Mutating a nanobody against a Rieske protein

The target was a Rieske (2Fe-2S) protein from Calditrichota.

Target sequence: MSAGWIKAAPARKVKERFGLGIKLNGLSIALFRHGGKVYALKNRCSHQGAPIHDGYVKEGYAVCPHHQWQFRLSDGAFINNEHIKLPTYPVREEDGIIYILLDNNRNEE

Starting nanobody, numbered sequentially rather than by an antibody scheme: QVQLVESGGGLVQAGGSLRLSCAASGFTFRIDVMAWYRQAPGKEREWVAAILADSGETKYADSVKGRFTISRDNAKNTVYLQMNSLKPEDTAVYYCYVDAKPQYWGQGTQVTVSA

Computed backbone of the complex, before any changes:
Amino acid sequence: MSAGWIKAAPARKVKERFGLGIKLNGLSIALFRHGGKVYALKNRCSHQGAPIHDGYVKEGYAVCPHHQWQFRLSDGAFINNEHIKLPTYPVREEDGIIYILLDNNRNEE
Amino acid sequence: QVQLVESGGGLVQAGGSLRLSCAASGFTFRIDVMAWYRQAPGKEREWVAAILADSGETKYADSVKGRFTISRDNAKNTVYLQMNSLKPEDTAVYYCYVDAKPQYWGQGTQVTVSA
Repeated sequence: MSAGWIKAAPARKVKERFGLGIKLNGLSIALFRHGGKVYALKNRCSHQGAPIHDGYVKEGYAVCPHHQWQFRLSDGAFINNEHIKLPTYPVREEDGIIYILLDNNRNEE
Repeated sequence: QVQLVESGGGLVQAGGSLRLSCAASGFTFRIDVMAWYRQAPGKEREWVAAILADSGETKYADSVKGRFTISRDNAKNTVYLQMNSLKPEDTAVYYCYVDAKPQYWGQGTQVTVSA
């Protein structure tokens, strides 16, 4: 396992549709399960800093509850302008544990 | 035509309770998510609670956890918000929200909590 893979949460805590907020190495991260797969995004909407983990999954998007802004789970793209993206992180689910790869996000700087 | 009609708002003393209802009618689409929002004077509208139509799973904003309960009667397409231990900061217009592709909003019902 590369040095960037970090134990994030028990898999049982990440249920379908609603999100889970976690802190990992000082980063606030939102986890969503959609179709059995877990996705990880930076846990803030792009404008007011509201936690996106309070939202729900809609057709492959995380719906932020503050202004119903929608970000694609696979790459963080804002539904109304794909050039605006939330940071996303690779996820691995092994033996009932969610791992997140932080090194893979170096090009988001 | 789709309509969301809220009821149950009013004036109540701090520590009191109110139960809001939102009757949903005219849907030809499957309802996916139902929720309550609120907007206090001079503030942005904020999410309060949500319920998934299929599973009945619920989620709450931190400010209302343990005090508010969202529930749904699927046969009546009605969502409820039971509000207990009300505080003056809960004073707001409460809006019903339905996501049924598209998203729908009710007209709002006023809740006023006096000290």

All structures and effects on binding described here came from computational prediction, not from experiment.

(1) The binder mutations Val33Ser and Thr58Trp together underperformed in silico against the parent, the best design so far, which was kept. Val33 in CDR1 had packed against target Tyr56, and serine added a hydrogen bond to it. However, binder Tyr97 lost its own bond to that tyrosine, and binder Asp32 lost its salt bridge to target Arg17, perhaps outweighing the gains. Position 58 in CDR2 only grazed target Phe18 either way.

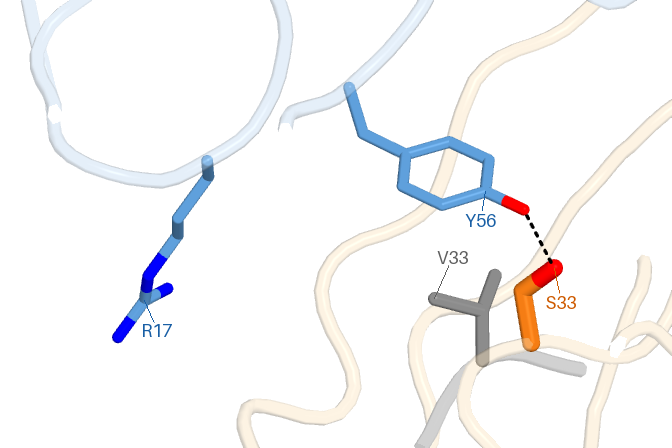
Val33Ser near target Arg17 and Tyr56, with the old side chain gray, the new one orange and target residues blue. Here and below, any dashes link polar atoms that lie close in one sampled model; the description keeps to bonds found in a majority of the models.

(2) With Glu57Ser and Tyr97Asn, the predicted effect was negative. Serine in CDR2 lay against target Phe18, as glutamate had. In CDR3, Tyr97 had hydrogen-bonded to target Tyr56 and packed against target Gln68, whereas the shorter asparagine only hydrogen-bonded to Gln68. Losing the ring's broad surface may have been the cost.

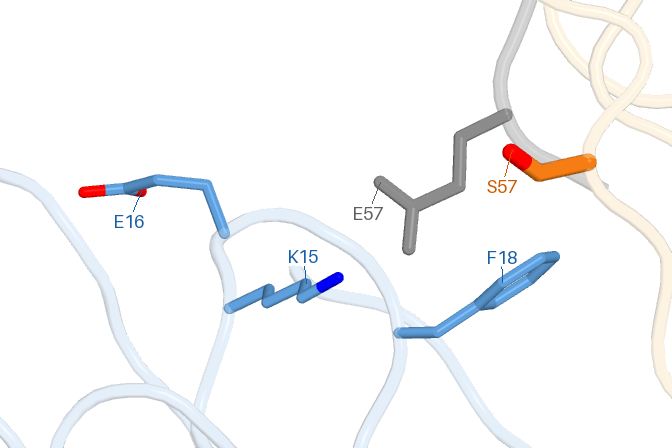
Glu57Ser beside target Lys15, Glu16 and Phe18.

(3) The CDR3 pair Asp99Glu and Lys101His gave a far poorer predicted binder. Asp99 had hydrogen-bonded to target Tyr56 while packing against target Lys58 and forming a salt bridge with it. Glutamate, one carbon longer, kept only the bridge. Histidine, usually neutral, lost the salt bridge from Lys101 to target Glu59. Either loss could have mattered.

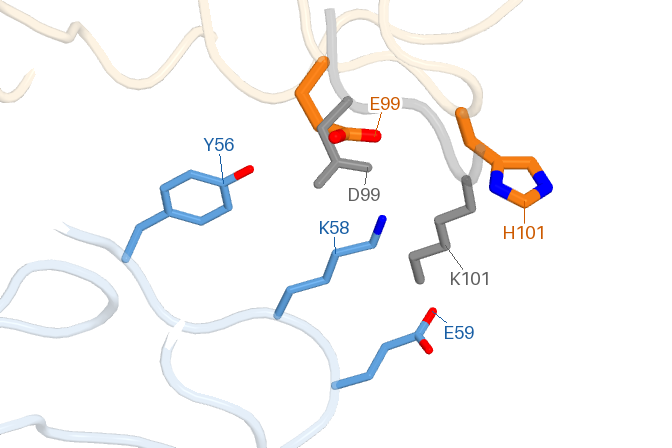
Asp99Glu and Lys101His with target Tyr56, Lys58 and Glu59.

(4) Val33Met with Asp99Gln underperformed badly in silico. The mutant could not be placed reliably on the target, so its contacts were unknown. Both original residues had touched target Tyr56 and both replacements were longer, so crowding was possible. Glutamine also lacked the charge to pair with target Lys58.

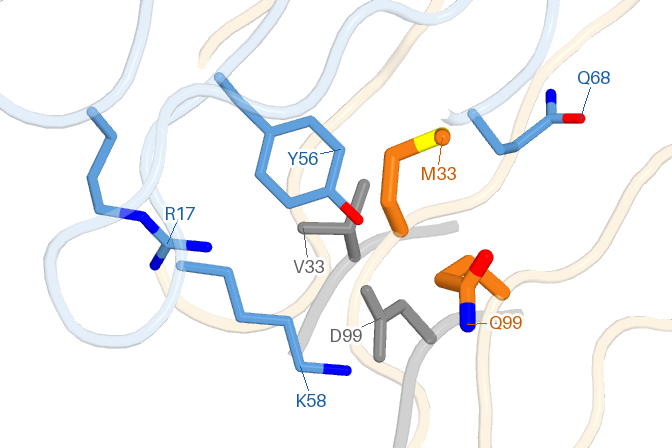
Asp99Gln and Val33Met with target Arg17, Tyr56, Lys58 and Gln68.

(5) The predicted effect of Asp32Gly and Leu52Ile was strongly negative. Isoleucine in CDR2 preserved leucine's packing against target Arg17 and Phe18, but glycine in CDR1 gave up the salt bridge to Arg17. That was the visible loss, although a looser loop or isoleucine's different branching could have contributed.

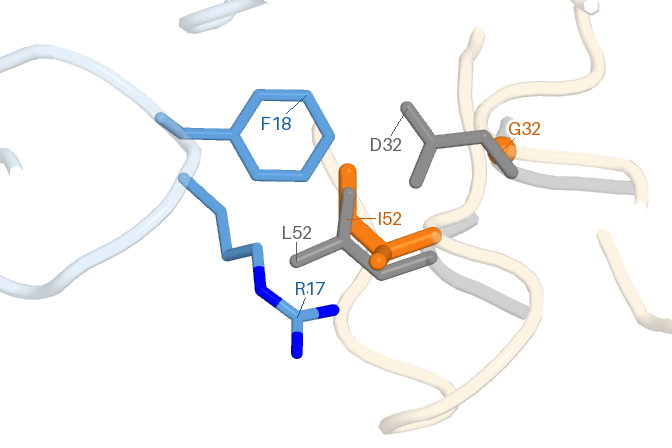
Leu52Ile and Asp32Gly next to target Arg17 and Phe18.

(6) Asp32Glu plus Asp99Ile made a much poorer predicted binder, with no dependable binding position. The two aspartates had paired with target Arg17 and Lys58, respectively. Glutamate retained the charge at a longer reach, while isoleucine could offer neither a salt bridge to Lys58 nor a hydrogen bond to target Tyr56.

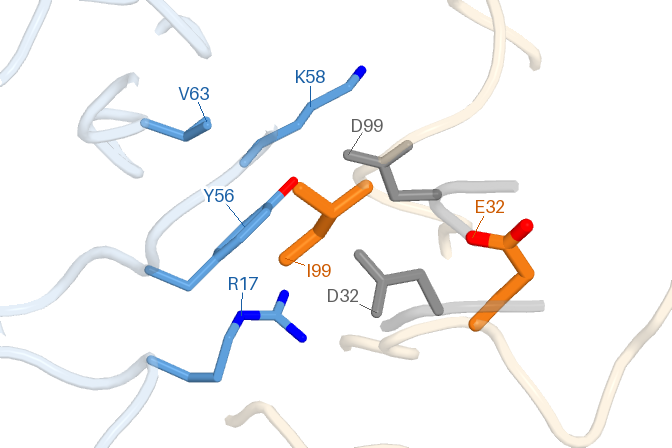
Asp99Ile and Asp32Glu laid onto the parent's pose, with target Arg17, Tyr56, Lys58 and Val63.

(7) The mutant carrying Thr58Ser and Tyr97Pro underperformed by a wide margin in silico. Position 58 still just brushed target Phe18, but proline lost the tyrosine's contacts with target Tyr56 and Gln68. Binder Lys101 also parted from target Glu59, and binder Trp105 from Gln68. Proline restricts the backbone and lacks an amide hydrogen, so it may have distorted the base of CDR3.

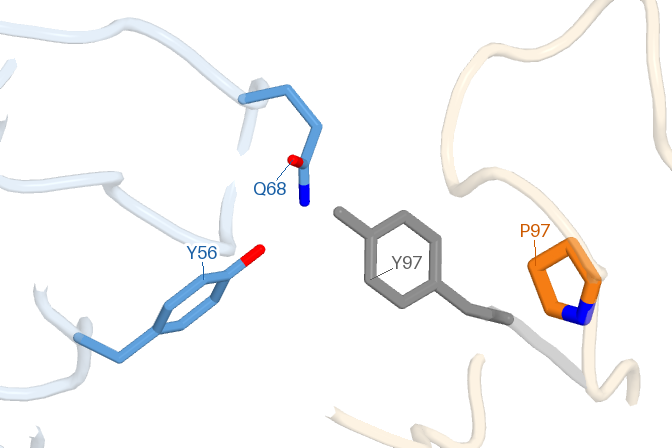
Tyr97Pro with target Tyr56 and Gln68.

(8) For Lys59Ile and Asp99Tyr, the predicted effect was heavily negative, and the modelled placement was uncertain. Lys59 in CDR2 had packed against target Phe18 and hydrogen-bonded to the backbone of target Gly19 and His53, bonds an isoleucine side chain cannot make. Tyrosine put a bulky, neutral ring where a small acid had met target Lys58.

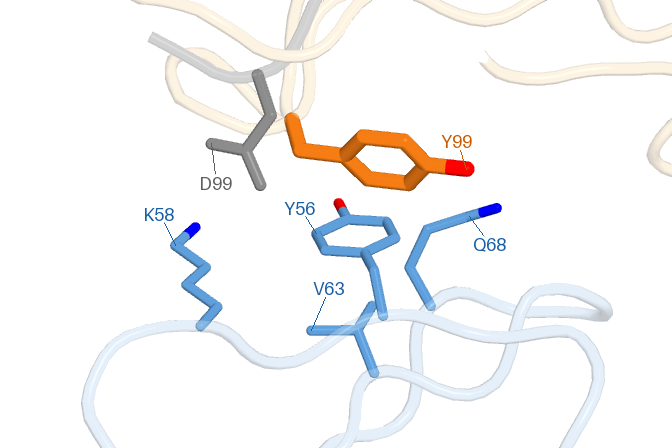
Asp99Tyr laid onto the parent's pose, with target Tyr56, Lys58, Val63 and Gln68.

(9) Val33His and Tyr97Ile produced a far poorer predicted binder, again without a trustworthy arrangement of the two chains. Histidine brought a polar ring where compact valine had met target Tyr56, and isoleucine removed the hydroxyl that had bonded to the same residue. Either might have upset the fit. The starting design remained the parent.

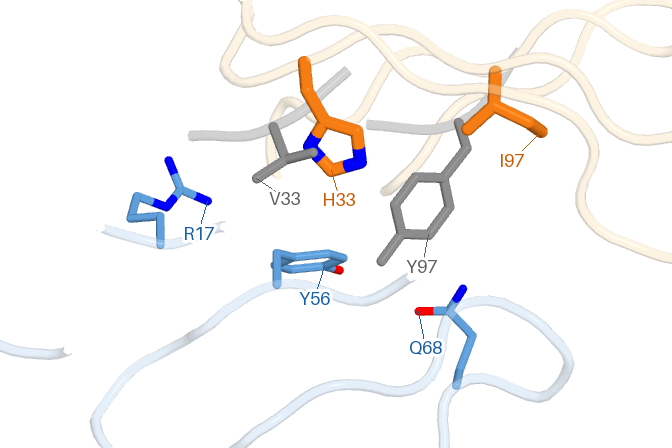
Val33His and Tyr97Ile around target Arg17, Tyr56 and Gln68.

(10) Ala50Phe with Thr58Ser outperformed the parent in silico, and both were carried forward. Ala50 in CDR2 had touched target Phe18, whereas phenylalanine reached target Gly55 and Tyr56. Glycine has no side chain, which can leave room for a flat ring. Binder Trp47 gained contact with target His66, while binder Tyr97 lost its bond to Tyr56. Since position 58 stayed peripheral, the ring was the likelier cause, though it was not tested alone.

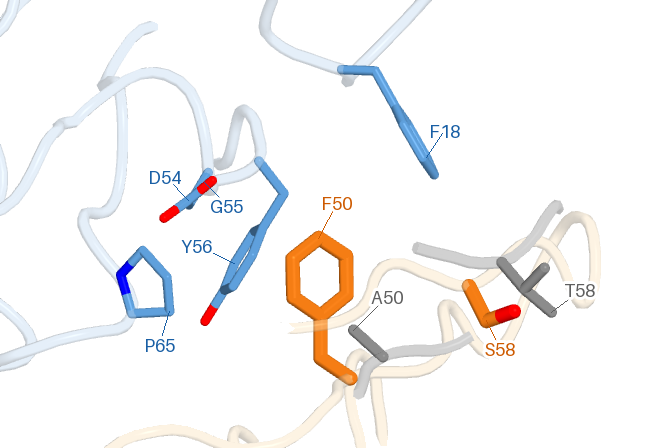
Ala50Phe and Thr58Ser with target Phe18, Asp54, Gly55, Tyr56 and Pro65.

(11) Combining Phe50Ala and Glu57Ala had a negative predicted effect relative to the new parent. Ala50 lost the packing against target Gly55 and Tyr56 and hardly reached target Phe18, which Ala57 still touched. Binder Trp105 also left target Gln68. The result suggested that the ring had filled useful space.

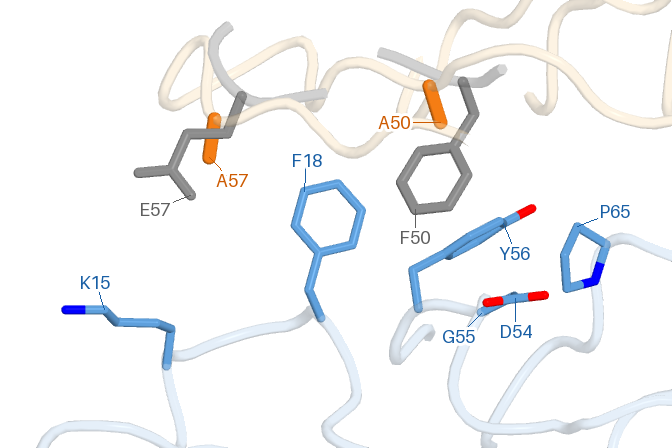
Phe50Ala and Glu57Ala with target Lys15, Phe18, Asp54, Gly55, Tyr56 and Pro65.

(12) The Asp32Ile, Phe50Met mutant was a poorer predicted binder. Isoleucine exchanged the salt bridge to target Arg17 for packing against target Tyr56 and Lys58. Methionine kept the ring's contacts with target Gly55 and Tyr56 and also touched target Phe18. The extra packing apparently did not compensate for losing the charge, the rigid ring, or both.

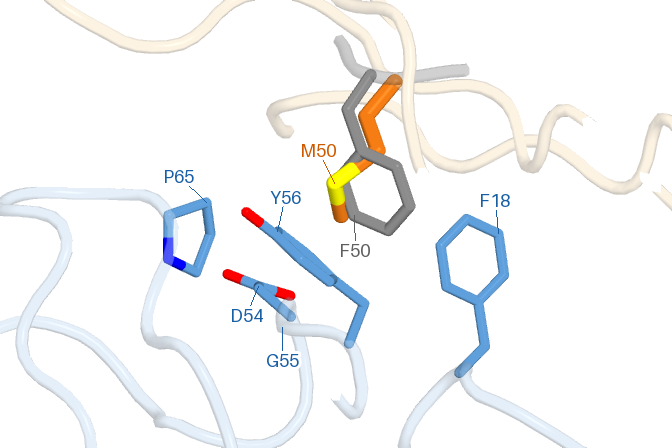
Phe50Met in the Asp32Ile mutant, with target Phe18, Asp54, Gly55, Tyr56 and Pro65.

(13) Phe50Met paired with Asp99Gly also underperformed in silico. Methionine again lay against target Phe18, Gly55 and Tyr56, while glycine lost all of aspartate's interactions with target Tyr56 and Lys58. The drop was milder than with larger replacements at 99, perhaps because glycine crowded nothing, but the parent and accompanying mutations also differed.

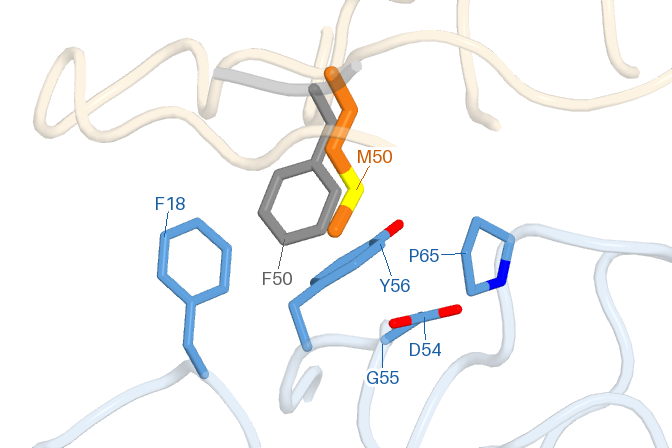
Phe50Met in the Asp99Gly mutant, with target Phe18, Asp54, Gly55, Tyr56 and Pro65.

(14) Glu57Gly and Lys59Arg yielded a better predicted binder, which became the parent. Glycine nearly lost touch with target Phe18. Arginine stayed against that ring but gave up lysine's packing on target Asp54 and its bonds to the backbone of target Gly19 and His53. Binder Phe50 gained target Pro65, while binder Trp105 left target Gln68. Arginine's flat tip can suit an aromatic neighbor, but the contacts did not clearly explain the gain.

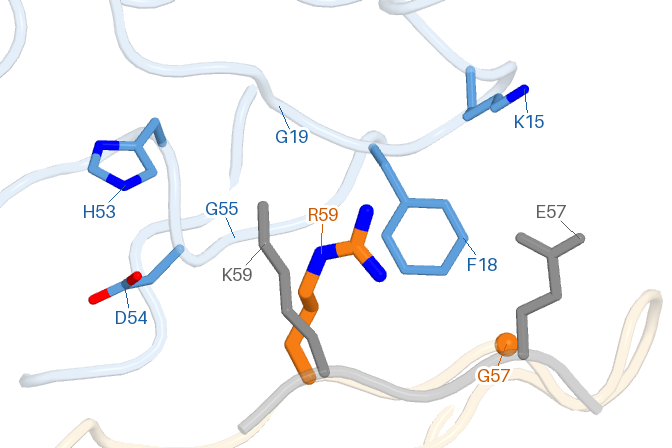
Lys59Arg and Glu57Gly with target Lys15, Phe18, Gly19, His53, Asp54 and Gly55.

(15) The reversions Phe50Ala and Arg59Lys had a large negative predicted effect. Lysine recovered its bonds to the backbone of target Gly19 and His53. Alanine, however, surrendered the ring's packing against target Phe18, Gly55, Tyr56 and Pro65, and binder Leu52 lost contact with Tyr56. The restored hydrogen bonds seemed a poor exchange for that nonpolar surface.

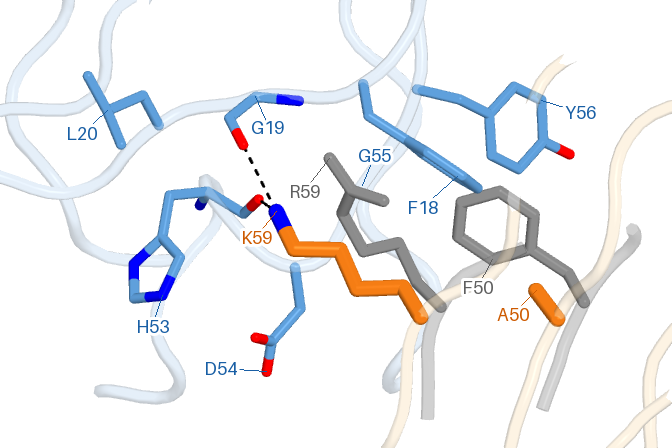
Arg59Lys and Phe50Ala with target Phe18, Gly19, Leu20, His53, Asp54, Gly55 and Tyr56.

(16) With Phe50Met and Gly57Asp, the mutant greatly underperformed in silico. Methionine held on to target Phe18, Tyr56 and Pro65 but missed target Gly55, and binder Leu52 again lost Tyr56. Aspartate pressed a negative charge against target Phe18, a poor partner for it. Looser packing, that charge, or both may have been responsible.

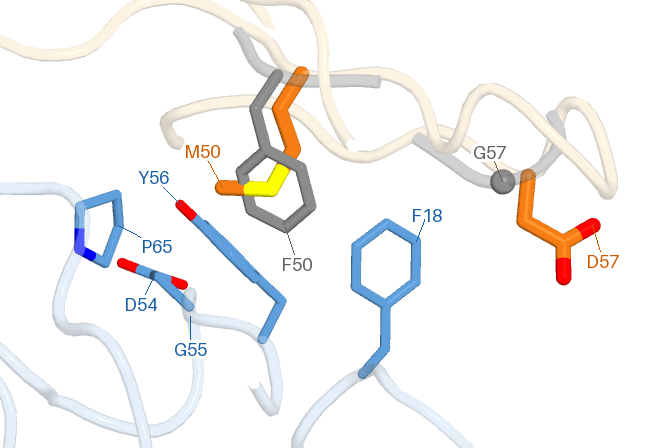
Phe50Met and Gly57Asp with target Phe18, Asp54, Gly55, Tyr56 and Pro65.

(17) The predicted effect of Asp54Glu in CDR2 and Pro102Asn in CDR3 was positive, and both were kept. Binder Asp54 had only skimmed target Arg17, Pro102 had made no lasting contact, and neither replacement made any. Elsewhere, the backbone of binder Ala100 gained a hydrogen bond to target Lys58 and binder Trp105 returned to target Gln68, while binder Phe50 lost target Pro65. Removing proline may have let CDR3 settle differently, an indirect effect that was not isolated.

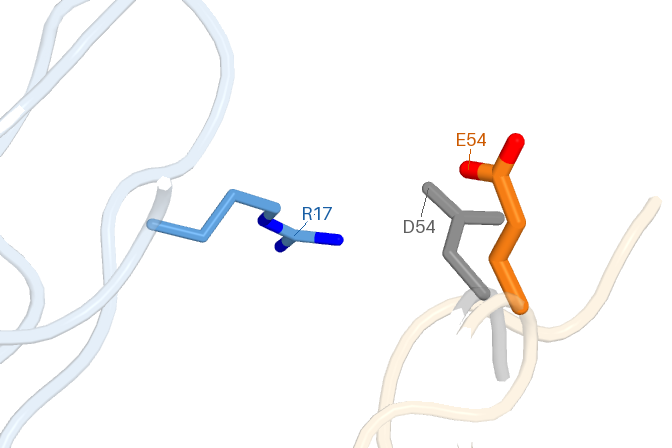
Asp54Glu near target Arg17.

Mutant 17 was the best design overall, a far better predicted binder than the start, with a confidently modelled interface. It carried Ala50Phe, Asp54Glu, Glu57Gly, Thr58Ser, Lys59Arg and Pro102Asn.

Final sequence: QVQLVESGGGLVQAGGSLRLSCAASGFTFRIDVMAWYRQAPGKEREWVAFILAESGGSRYADSVKGRFTISRDNAKNTVYLQMNSLKPEDTAVYYCYVDAKNQYWGQGTQVTVSA

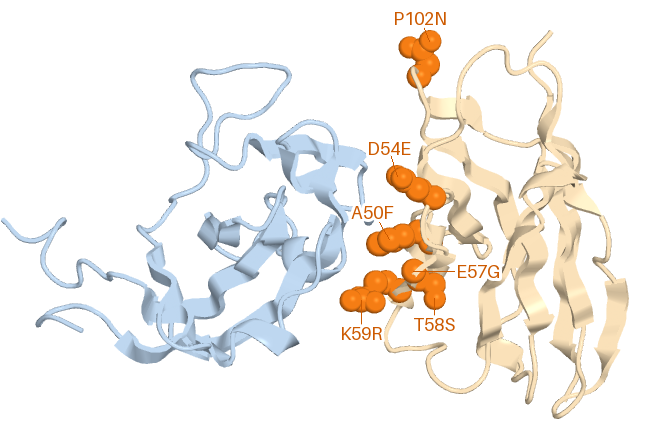
The final complex, with the target pale blue, the binder pale orange and side chains that differ from the start as orange spheres.

Although mutations always came in pairs, the predictions consistently favored nonpolar packing around target Phe18, Gly55 and Tyr56. The preferred binder residues there were an aromatic phenylalanine at 50, compact valine at 33 and leucine at 52, with arginine at 59 against Phe18 and glycine at 57. They also favored short acids facing the target's positive charges: binder Asp32 for Arg17, and binder Asp99 for Lys58 and the hydroxyl of Tyr56. The binder aromatics Tyr37, Trp47, Tyr97 and Trp105 covered target Pro65, His66 and Gln68, though only Tyr97 was varied.

The predictions disfavored mutants that put alanine or methionine in place of Phe50, replaced either of those aspartates, or removed the ring at 97. Longer or bulkier side chains at 99, and proline at 97, appeared only in mutants with large predicted losses.